User: The target is holo-[acyl-carrier-protein] synthase from Ignavibacteriota: MVEGVGIDIIEVSRIQKSIEDYGELFKDKVFTREEKAYCSEKPFPYQHYAARFAAKEAFSKATGTGWNDTFSWQEVEVINEASGKPYLRLRGLALKNVGRKRVFLSLSHSGDYVAAVVVIEG

The starting nanobody, numbered sequentially like the target: QVQLVESGGGVVQPGRSLRLSCAASGSFTLFLSIGWYRQAPGKQRELVASIQVFIGRINYADSVKGRFTISRDNSKNTMYLQMNSLKPEDTAVYYCYAYDDPEYSGGGPYGEKYWGQGTQVTVSS

Co-folded model of the target and the binder:
């Protein structure tokens, strides 16, 4: 049974500006070391950073709790399989919030926009 | 630790405006989100407005959309809540807050939320 759905859409240019304005302060607070390594290796890294930001936001919305007092950005990690398929790896309170439920992630990119959808299924 | 100090509350007639300020002892750019909550007597604290600090995305409670505007002045480490067309239902203690990620706060598995002392807003005839 679907227990939560979250969507987020964000401009790649907005993420690029944030990285330009705040540098490692922004990246270190939002993205894991593995996520930064993955994105930095890409010829167009900003769309990959935007996708990860959108995925984390979509997850927060799917749980119905938001970020304020339940779990951190670092606990929700986007990992790509060898095929390129993305999925969410959870730890800490994010993992506890989900429990035994299944979490699905889909990402899409068009022009300056990235969209992420997260479905939580019990 | 950061200290947050609200000001600008008071008693006003319906339809009037107030501007709340929240001054921080440190930089607001160190947080993931900042904003305002309010709590009416006998009610739970509710989100009024927030800024996602790094990307600048702003969110408002449905009850205040179009009437309230959140803003910030990074050079003064101050954020503002402009409250227009005030209604008696807006009567509450208004708290500013700042939220940080647990990986940087050094706390447990949760992020750290910092609160001001609150400022009373009363809208009555």
């Amino acid at each position: 049974m679907v227990e939560g759905v979250g969507i987020d859409i964000i401009e790649v240019s907005r993420i690029q500006k944030s990285i330009e304005d705040y540098g490692e302060l922004f990246k270190d607070k939002v993205f894991t070391r593995e996520e930064k390594a993955y994105c930095s290796e890409k010829p167009f890294p900003y769309q990959h950073y935007a996708a990860r930001f959108a995925a984390k936001e979509a997850f927060s919305k799917a749980t119905g709790t938001g970020w304020n007092d339940t779990f951190s950005w670092q606990e929700v990690e986007v990992i790509n399989e060898a095929s390129g398929k993305p999925y969410l790896r959870l730890r800490g309170l994010a993992l506890k919030n989900v429990g035994r439920k299944r979490v699905f992630l889909s990402l899409s990119h068009s022009g300056d926009y990235v969209a992420a959808v997260v479905v939580i299924e019990g | 630790q950061v200290q947050l100090v609200e000001s600008g509350g008071g008693v006003v007639q319906p339809g009037r405006s107030l501007r709340l300020s929240c001054a921080a002892s440190g930089s607001f750019t160190l947080f993931l989100s900042i904003g305002w909550y309010r709590q009416a007597p006998g009610k739970q604290r509710e989100l009024v407005a927030s800024i996602q600090v790094f990307i600048g995305r702003i969110n408002y409670a449905d009850s205040v959309k179009g009437r309230f505007t959140i803003s910030r002045d990074n050079s003064k480490n101050t954020m503002y809540l402009q409250m227009n067309s005030l209604k008696p239902e807006d009567t509450a203690v208004y708290y500013c807050y700042a939220y940080d990620d647990p990986e940087y706060s050094g706390g447990g598995p949760y992020g750290e939320k910092y609160w001001g002392q609150g400022t009373q807003v009363t809208v009555s005839s």

Reply: All structures and binding effects here, however plausible, are computed rather than measured.

User: What do p.Leu32Val in CDR1 and p.Gln52Ile in CDR2 do together?

Reply: The mutant scores below the starting design. Binder Leu32 rests against target Lys29 and Trp73, while Gln52 hydrogen-bonds to target Glu57. Valine has less reach and isoleucine's side chain cannot hydrogen-bond, so either could be responsible, but the mutant's placement is too uncertain to tell.

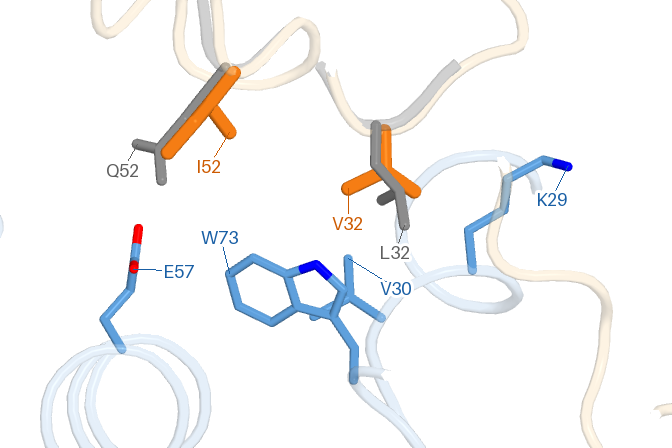
p.Leu32Val and p.Gln52Ile near target Lys29, Glu57 and Trp73, with old side chains gray, new ones orange and target residues blue. Each close-up shows one of several predicted models, with close polar atoms joined by dashes; the text counts only contacts that most of the models share.

User: What about p.Arg57Gln in CDR2 with p.Pro102Gln in CDR3?

Reply: Predicted affinity falls sharply, and no reliable complex emerges. Binder Arg57 forms salt bridges with target Asp8 and Glu57, which neutral glutamine cannot keep. Binder Pro102 only grazes target Ser72, so the lost charge is the likelier cause, though unproven.

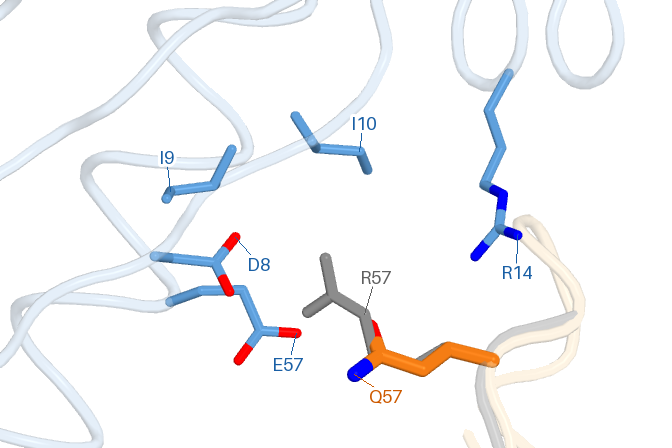
p.Arg57Gln laid onto the earlier pose, near target Asp8, Ile9 and Glu57.

User: And p.Asp101Ser with p.Ser105Ala, both in CDR3?

Reply: This mutant is predicted to bind better and becomes the running best. Binder Asp101 lies against target Ser72 and hydrogen-bonds to the Trp73 backbone, whereas serine just brushes target Lys29 and Gln74. Binder position 105 makes no consistent contact either way, so the contacts don't explain the gain.

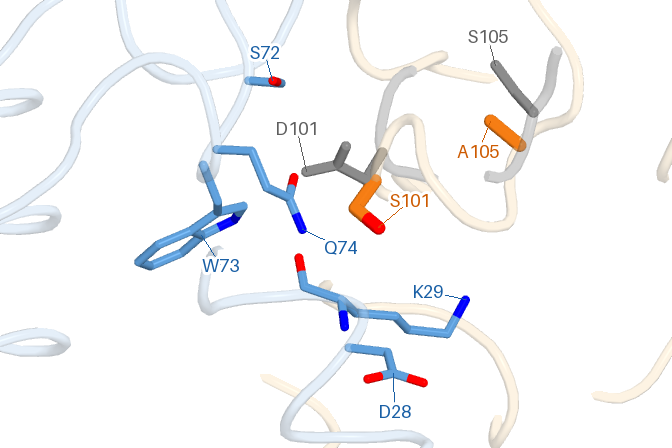
p.Asp101Ser and p.Ser105Ala, with target Lys29, Ser72, Trp73 and Gln74.

User: On that background, how do p.Arg57Tyr and CDR3's p.Tyr110Val fare?

Reply: They are predicted to destabilize the complex severely, leaving its geometry unresolved. Tyrosine cannot replace binder Arg57's salt bridge to target Asp8, and valine offers less surface than binder Tyr110, which leans on target Leu93. Their effects can't be separated.

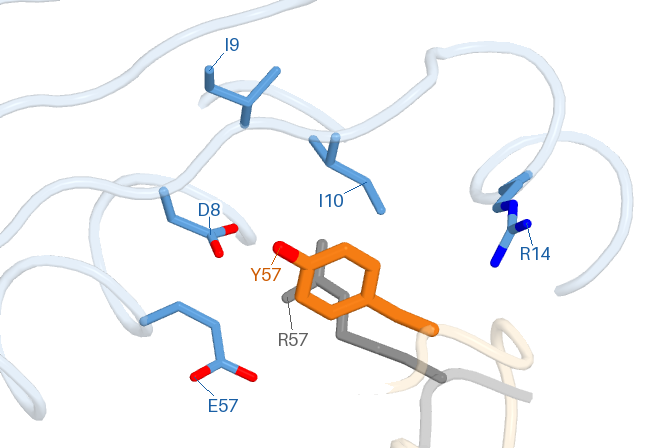
p.Arg57Tyr beside target Asp8, Ile9 and Glu57.

User: What happens with p.Ile55Tyr and p.Arg57Trp in CDR2?

Reply: The pair scores far below the running best, with no dependable placement. Binder Ile55 sits against target Arg14 and Phe53. Two large rings may crowd this area, and tryptophan also gives up the charge that pairs with target Asp8.

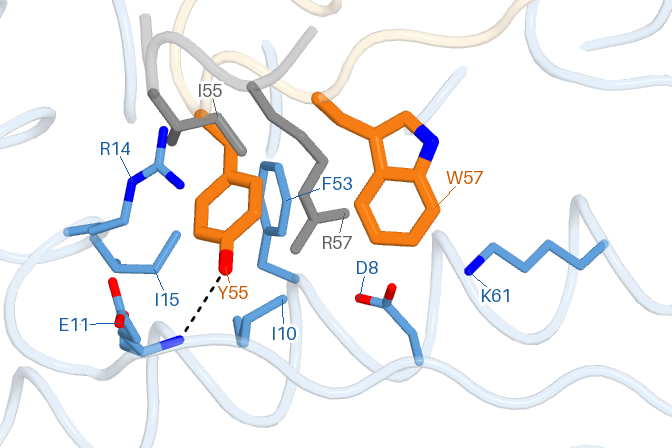
p.Ile55Tyr and p.Arg57Trp among target Asp8, Ile10, Arg14 and Phe53.

User: How about p.Phe54Val in CDR2 with p.Tyr110Ser?

Reply: Together they are predicted to impair binding greatly. Binder Phe54 nestles among target Tyr22, Leu25, Phe26 and Lys29, a largely greasy helical patch that valine probably cannot fill. Serine may also lose the contact with target Leu93, but the mutant's model is too uncertain to confirm either.

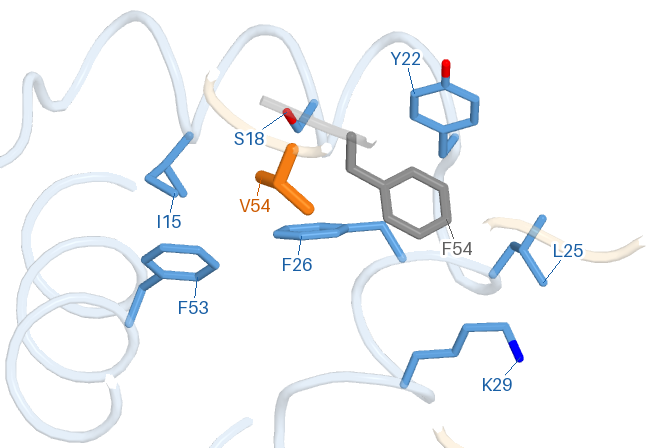
p.Phe54Val facing target Tyr22, Leu25, Phe26 and Lys29.

User: And a larger ring, p.Phe54Trp, alongside p.Leu32Ala?

Reply: Predicted affinity drops steeply, and the nanobody finds no convincing position. Tryptophan may be too bulky for the patch that holds binder Phe54, while alanine removes most of the side chain touching target Lys29 and Trp73. Either could account for it.

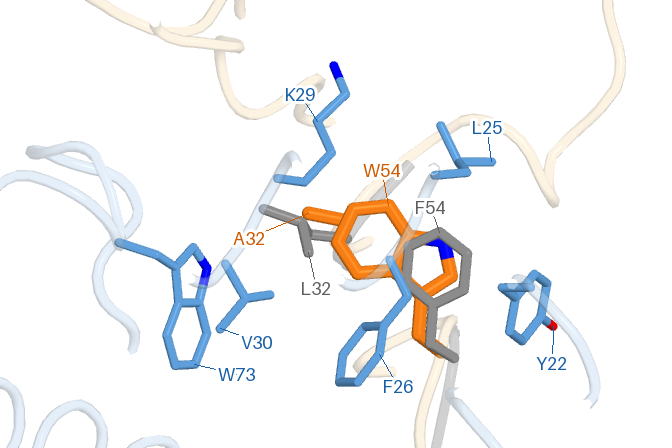
p.Phe54Trp and p.Leu32Ala near target Tyr22, Phe26, Lys29 and Trp73.

User: What if p.Phe54Val comes with p.Glu103Lys in CDR3?

Reply: That mutant is predicted to bind much worse, and its docking is unreliable. Binder Glu103 lies near target Asp28, so lysine might relieve a repulsion. Any such benefit is outweighed, perhaps by the loss of the ring at binder position 54.

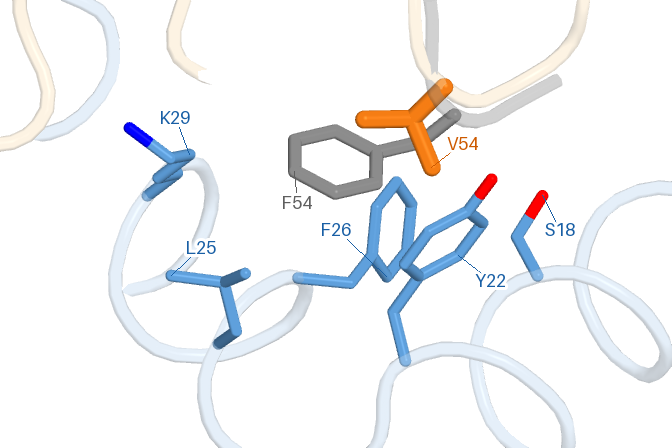
p.Phe54Val with target Ser18, Tyr22, Leu25, Phe26 and Lys29.

User: What do p.Ile55Val and p.Pro102Phe do?

Reply: They are predicted to stabilize the complex, and both join the running best. Binder Val55 keeps isoleucine's contacts with target Arg14 and Phe53, adding Phe26 and a backbone hydrogen bond to Arg14. Binder Phe102 trades proline's contact with target Ser72 for glancing ones with Asp28, Lys29 and Gln74.

Nearby, binder Glu103 now meets target Thr32 and hydrogen-bonds to the Arg33 backbone, while binder Tyr110 leaves target Leu93. Both loops seem to resettle, so neither mutation gets sole credit.

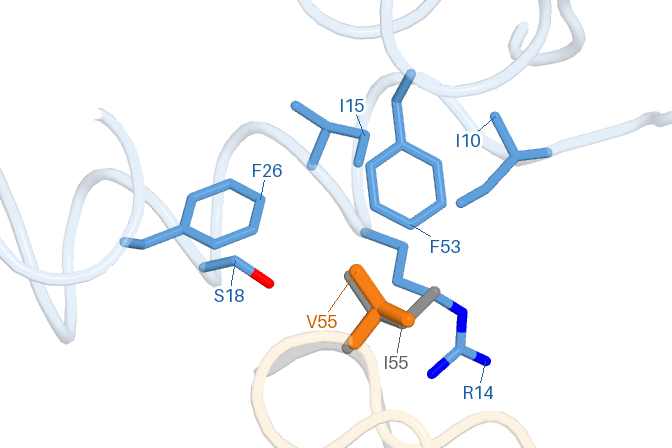
p.Ile55Val against target Arg14, Phe26 and Phe53.

User: What does p.Phe54Thr do by itself?

Reply: It scores far below the running best and yields no trustworthy complex. Small, polar threonine presumably cannot cover target Tyr22, Leu25 and Phe26. As a lone mutation, it shows how heavily the prediction depends on binder Phe54.

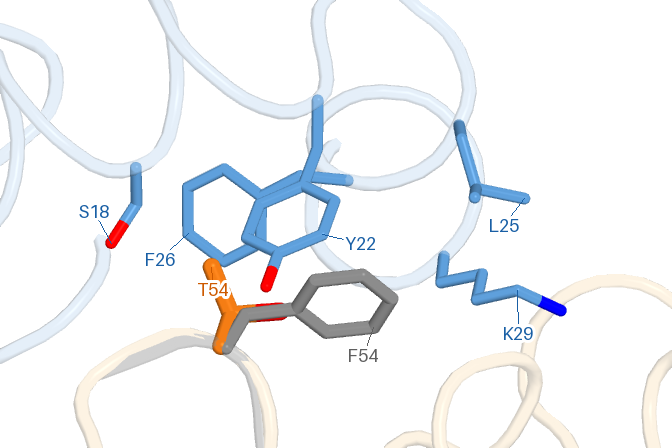
p.Phe54Thr laid onto the earlier pose, beside target Tyr22, Leu25 and Phe26.

User: How does p.Gln52Ile fare with p.Lys113Asp in CDR3?

Reply: Predicted affinity falls a long way. Binder Ile52 touches target Phe53 and Trp73 but loses glutamine's hydrogen bond to Glu57. Binder Lys113 lies against target Asn68, whereas aspartate hydrogen-bonds to the backbone of target Asp69, bringing two negative charges together. Binder Val55 also loses its hydrogen bond to target Arg14. These costs plausibly outweigh the new contacts.

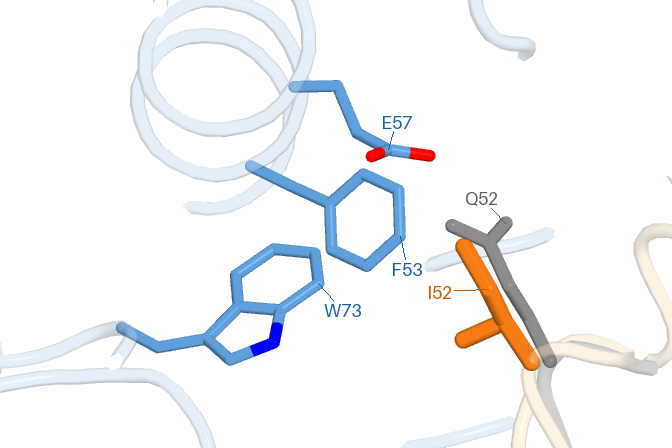
p.Gln52Ile near target Phe53, Glu57 and Trp73.

User: And p.Leu30Ala in CDR1 with p.Phe54Trp?

Reply: The combination is predicted to impair binding severely, with no settled arrangement. Binder Leu30 hydrogen-bonds to target Lys29 through its backbone, which alanine could in principle still do. That points toward an ill-fitting tryptophan, without isolating it.

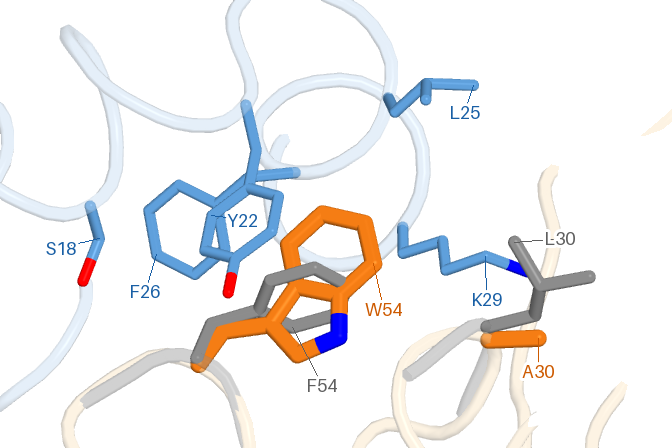
p.Phe54Trp and p.Leu30Ala, with target Tyr22, Leu25, Phe26 and Lys29.

User: What about p.Arg57Ser alone?

Reply: It is predicted to bind worse. Binder Arg57 reaches a target strand, pairing with Asp8, hydrogen-bonding to the Ile9 backbone and lying along Ile10. Serine only skims target Arg14 and Glu57. Arginine's length and charge appear worth having, despite the positive target Lys61 nearby.

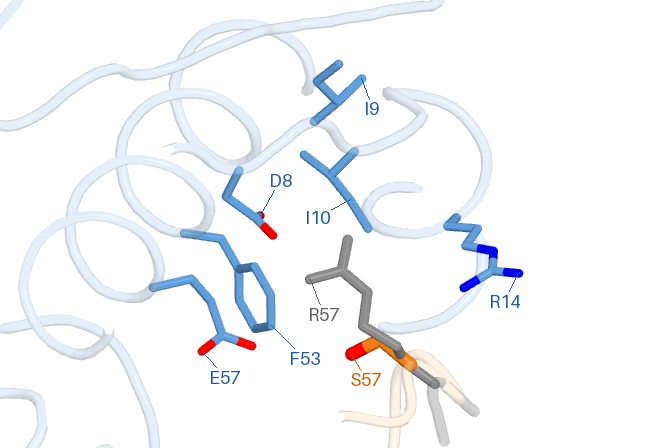
p.Arg57Ser near target Asp8, Ile9, Ile10, Arg14 and Glu57.

User: What is the effect of p.Tyr104Asp in CDR3?

Reply: It is predicted to improve binding and is carried forward. Binder Tyr104 hardly meets target Arg33, whereas Asp104 hydrogen-bonds to it through the backbone. Elsewhere, binder Leu32 gains contact with target Val30, and binder Asp100 stops pressing against target Lys29. A negative charge may suit Arg33's surroundings, although Asp104 forms no salt bridge.

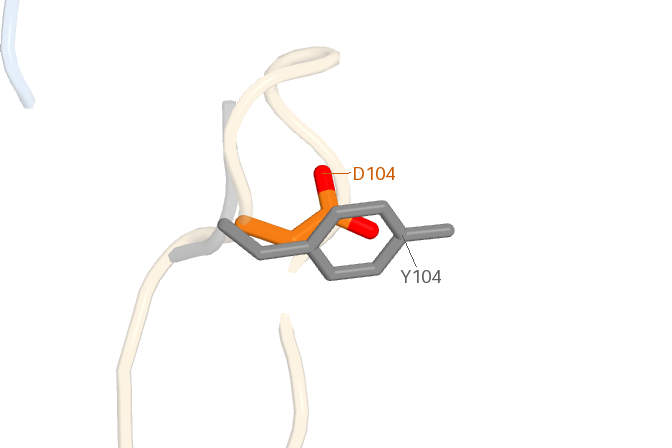
p.Tyr104Asp, with no target residue close enough to be drawn.

User: How do p.Val55Ala and p.Glu103Asp compare with that?

Reply: They score far below it, and the binding mode becomes uncertain. Binder Glu103 now forms salt bridges with target Arg33 and Arg91, which the shorter aspartate may struggle to reach. Alanine would also cover less of target Arg14, Phe26 and Phe53. Either shortening could matter.

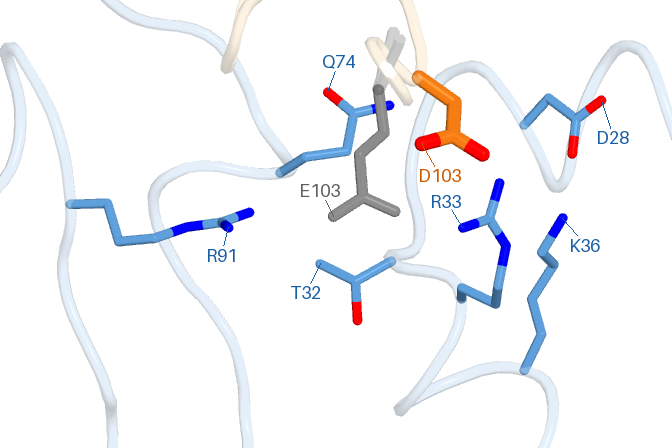
p.Glu103Asp near target Thr32, Arg33 and Arg91.

User: And p.Val55Trp with p.Asn59Tyr, also in CDR2?

Reply: These are predicted to destabilize the complex. Binder Trp55 keeps target Arg14 and Phe53 and reaches Ile10 and Ile15, but loses Phe26, while binder Arg57 comes away from target Ile10. Binder Asn59 rests on target Trp67, whereas tyrosine finds no lasting partner. The extra bulk may displace useful contacts.

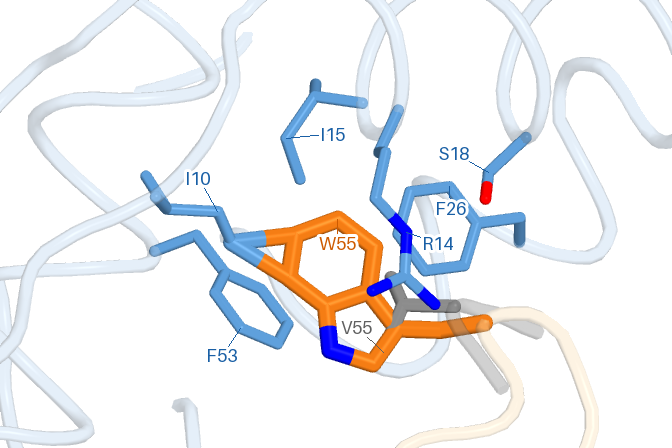
p.Val55Trp among target Ile10, Arg14, Ile15, Phe26 and Phe53.

User: What comes of p.Leu30Arg with p.Ser101Ala?

Reply: Predicted affinity falls heavily. In the running best, binder Leu30 and Ser101 both hydrogen-bond with target Lys29, and Ser101 also sits against target Ser72. Both replacements make only faint contacts, and the hydrogen bonds disappear. Alanine lacks serine's hydroxyl, and arginine may be unwelcome beside a lysine, but their shares are unknown.

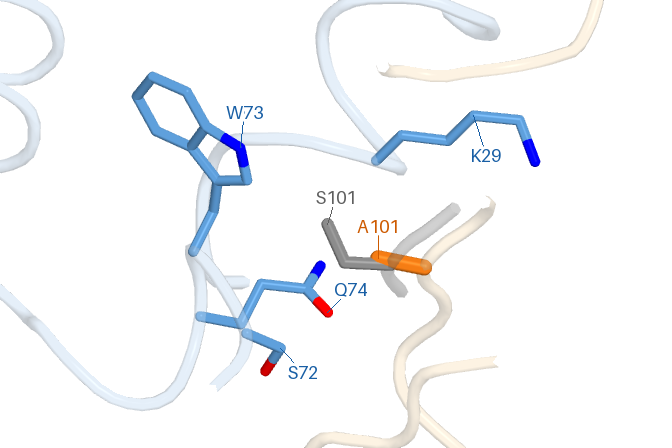
p.Ser101Ala near target Lys29, Ser72, Trp73 and Gln74.

User: What does p.Gly111Ser in CDR3 do?

Reply: It scores about level with the running best and is not kept. Serine sits more fully against target Ser72 than glycine does, and binder Tyr97 and Tyr99 gain contact with target Asn68. The added contacts bring no clear predicted benefit.

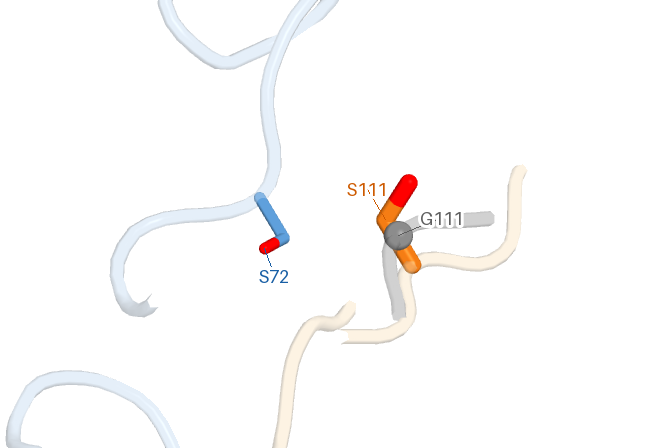
p.Gly111Ser beside target Ser72.

User: Which design is best overall?

Reply: The one carrying p.Ile55Val, p.Asp101Ser, p.Pro102Phe, p.Tyr104Asp and p.Ser105Ala. It scores far above the start, and its interface is modelled with confidence.

Its sequence is: QVQLVESGGGVVQPGRSLRLSCAASGSFTLFLSIGWYRQAPGKQRELVASIQVFVGRINYADSVKGRFTISRDNSKNTMYLQMNSLKPEDTAVYYCYAYDSFEDAGGGPYGEKYWGQGTQVTVSS

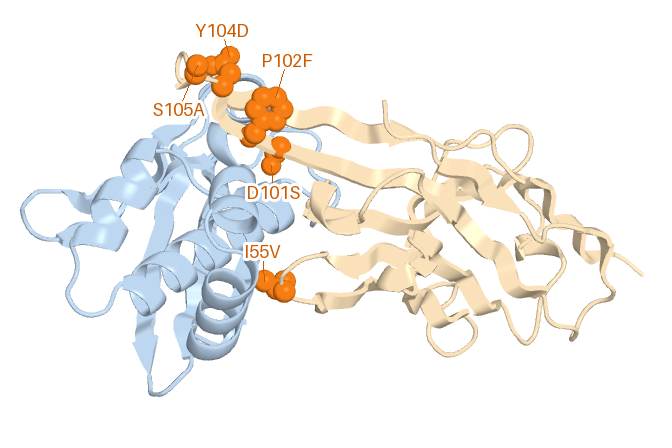
The final complex, with the target pale blue, the binder pale orange and side chains that differ from the start as orange spheres.

User: So what does this target want from a binder?

Reply: In CDR2, the predictions favor phenylalanine at binder position 54, filling the patch of target Tyr22, Leu25, Phe26 and Lys29, and a long, positive arginine at 57 for target Asp8 and Glu57. Single mutations support both. Paired mutations suggest a compact hydrophobic residue at 55 against target Phe26 and Phe53, a hydrogen-bonding glutamine at 52 for target Glu57, and leucines at 30 and 32 around target Lys29.

In CDR3, they favor acidic residues facing the target's basic ones: binder Asp100 pairs with target Lys29, Glu103 with target Arg33 and Arg91, and Asp104 bonds to target Arg33 through its backbone. Only Asp104 is tested alone. Binder Ser101 adds a small hydrogen-bonding side chain beside target Lys29.

The predictions disfavor replacing binder Phe54 or removing Arg57's charge. More tentatively, they argue against large rings or alanine at binder position 55, shortening Glu103, and placing an acid next to target Asp69.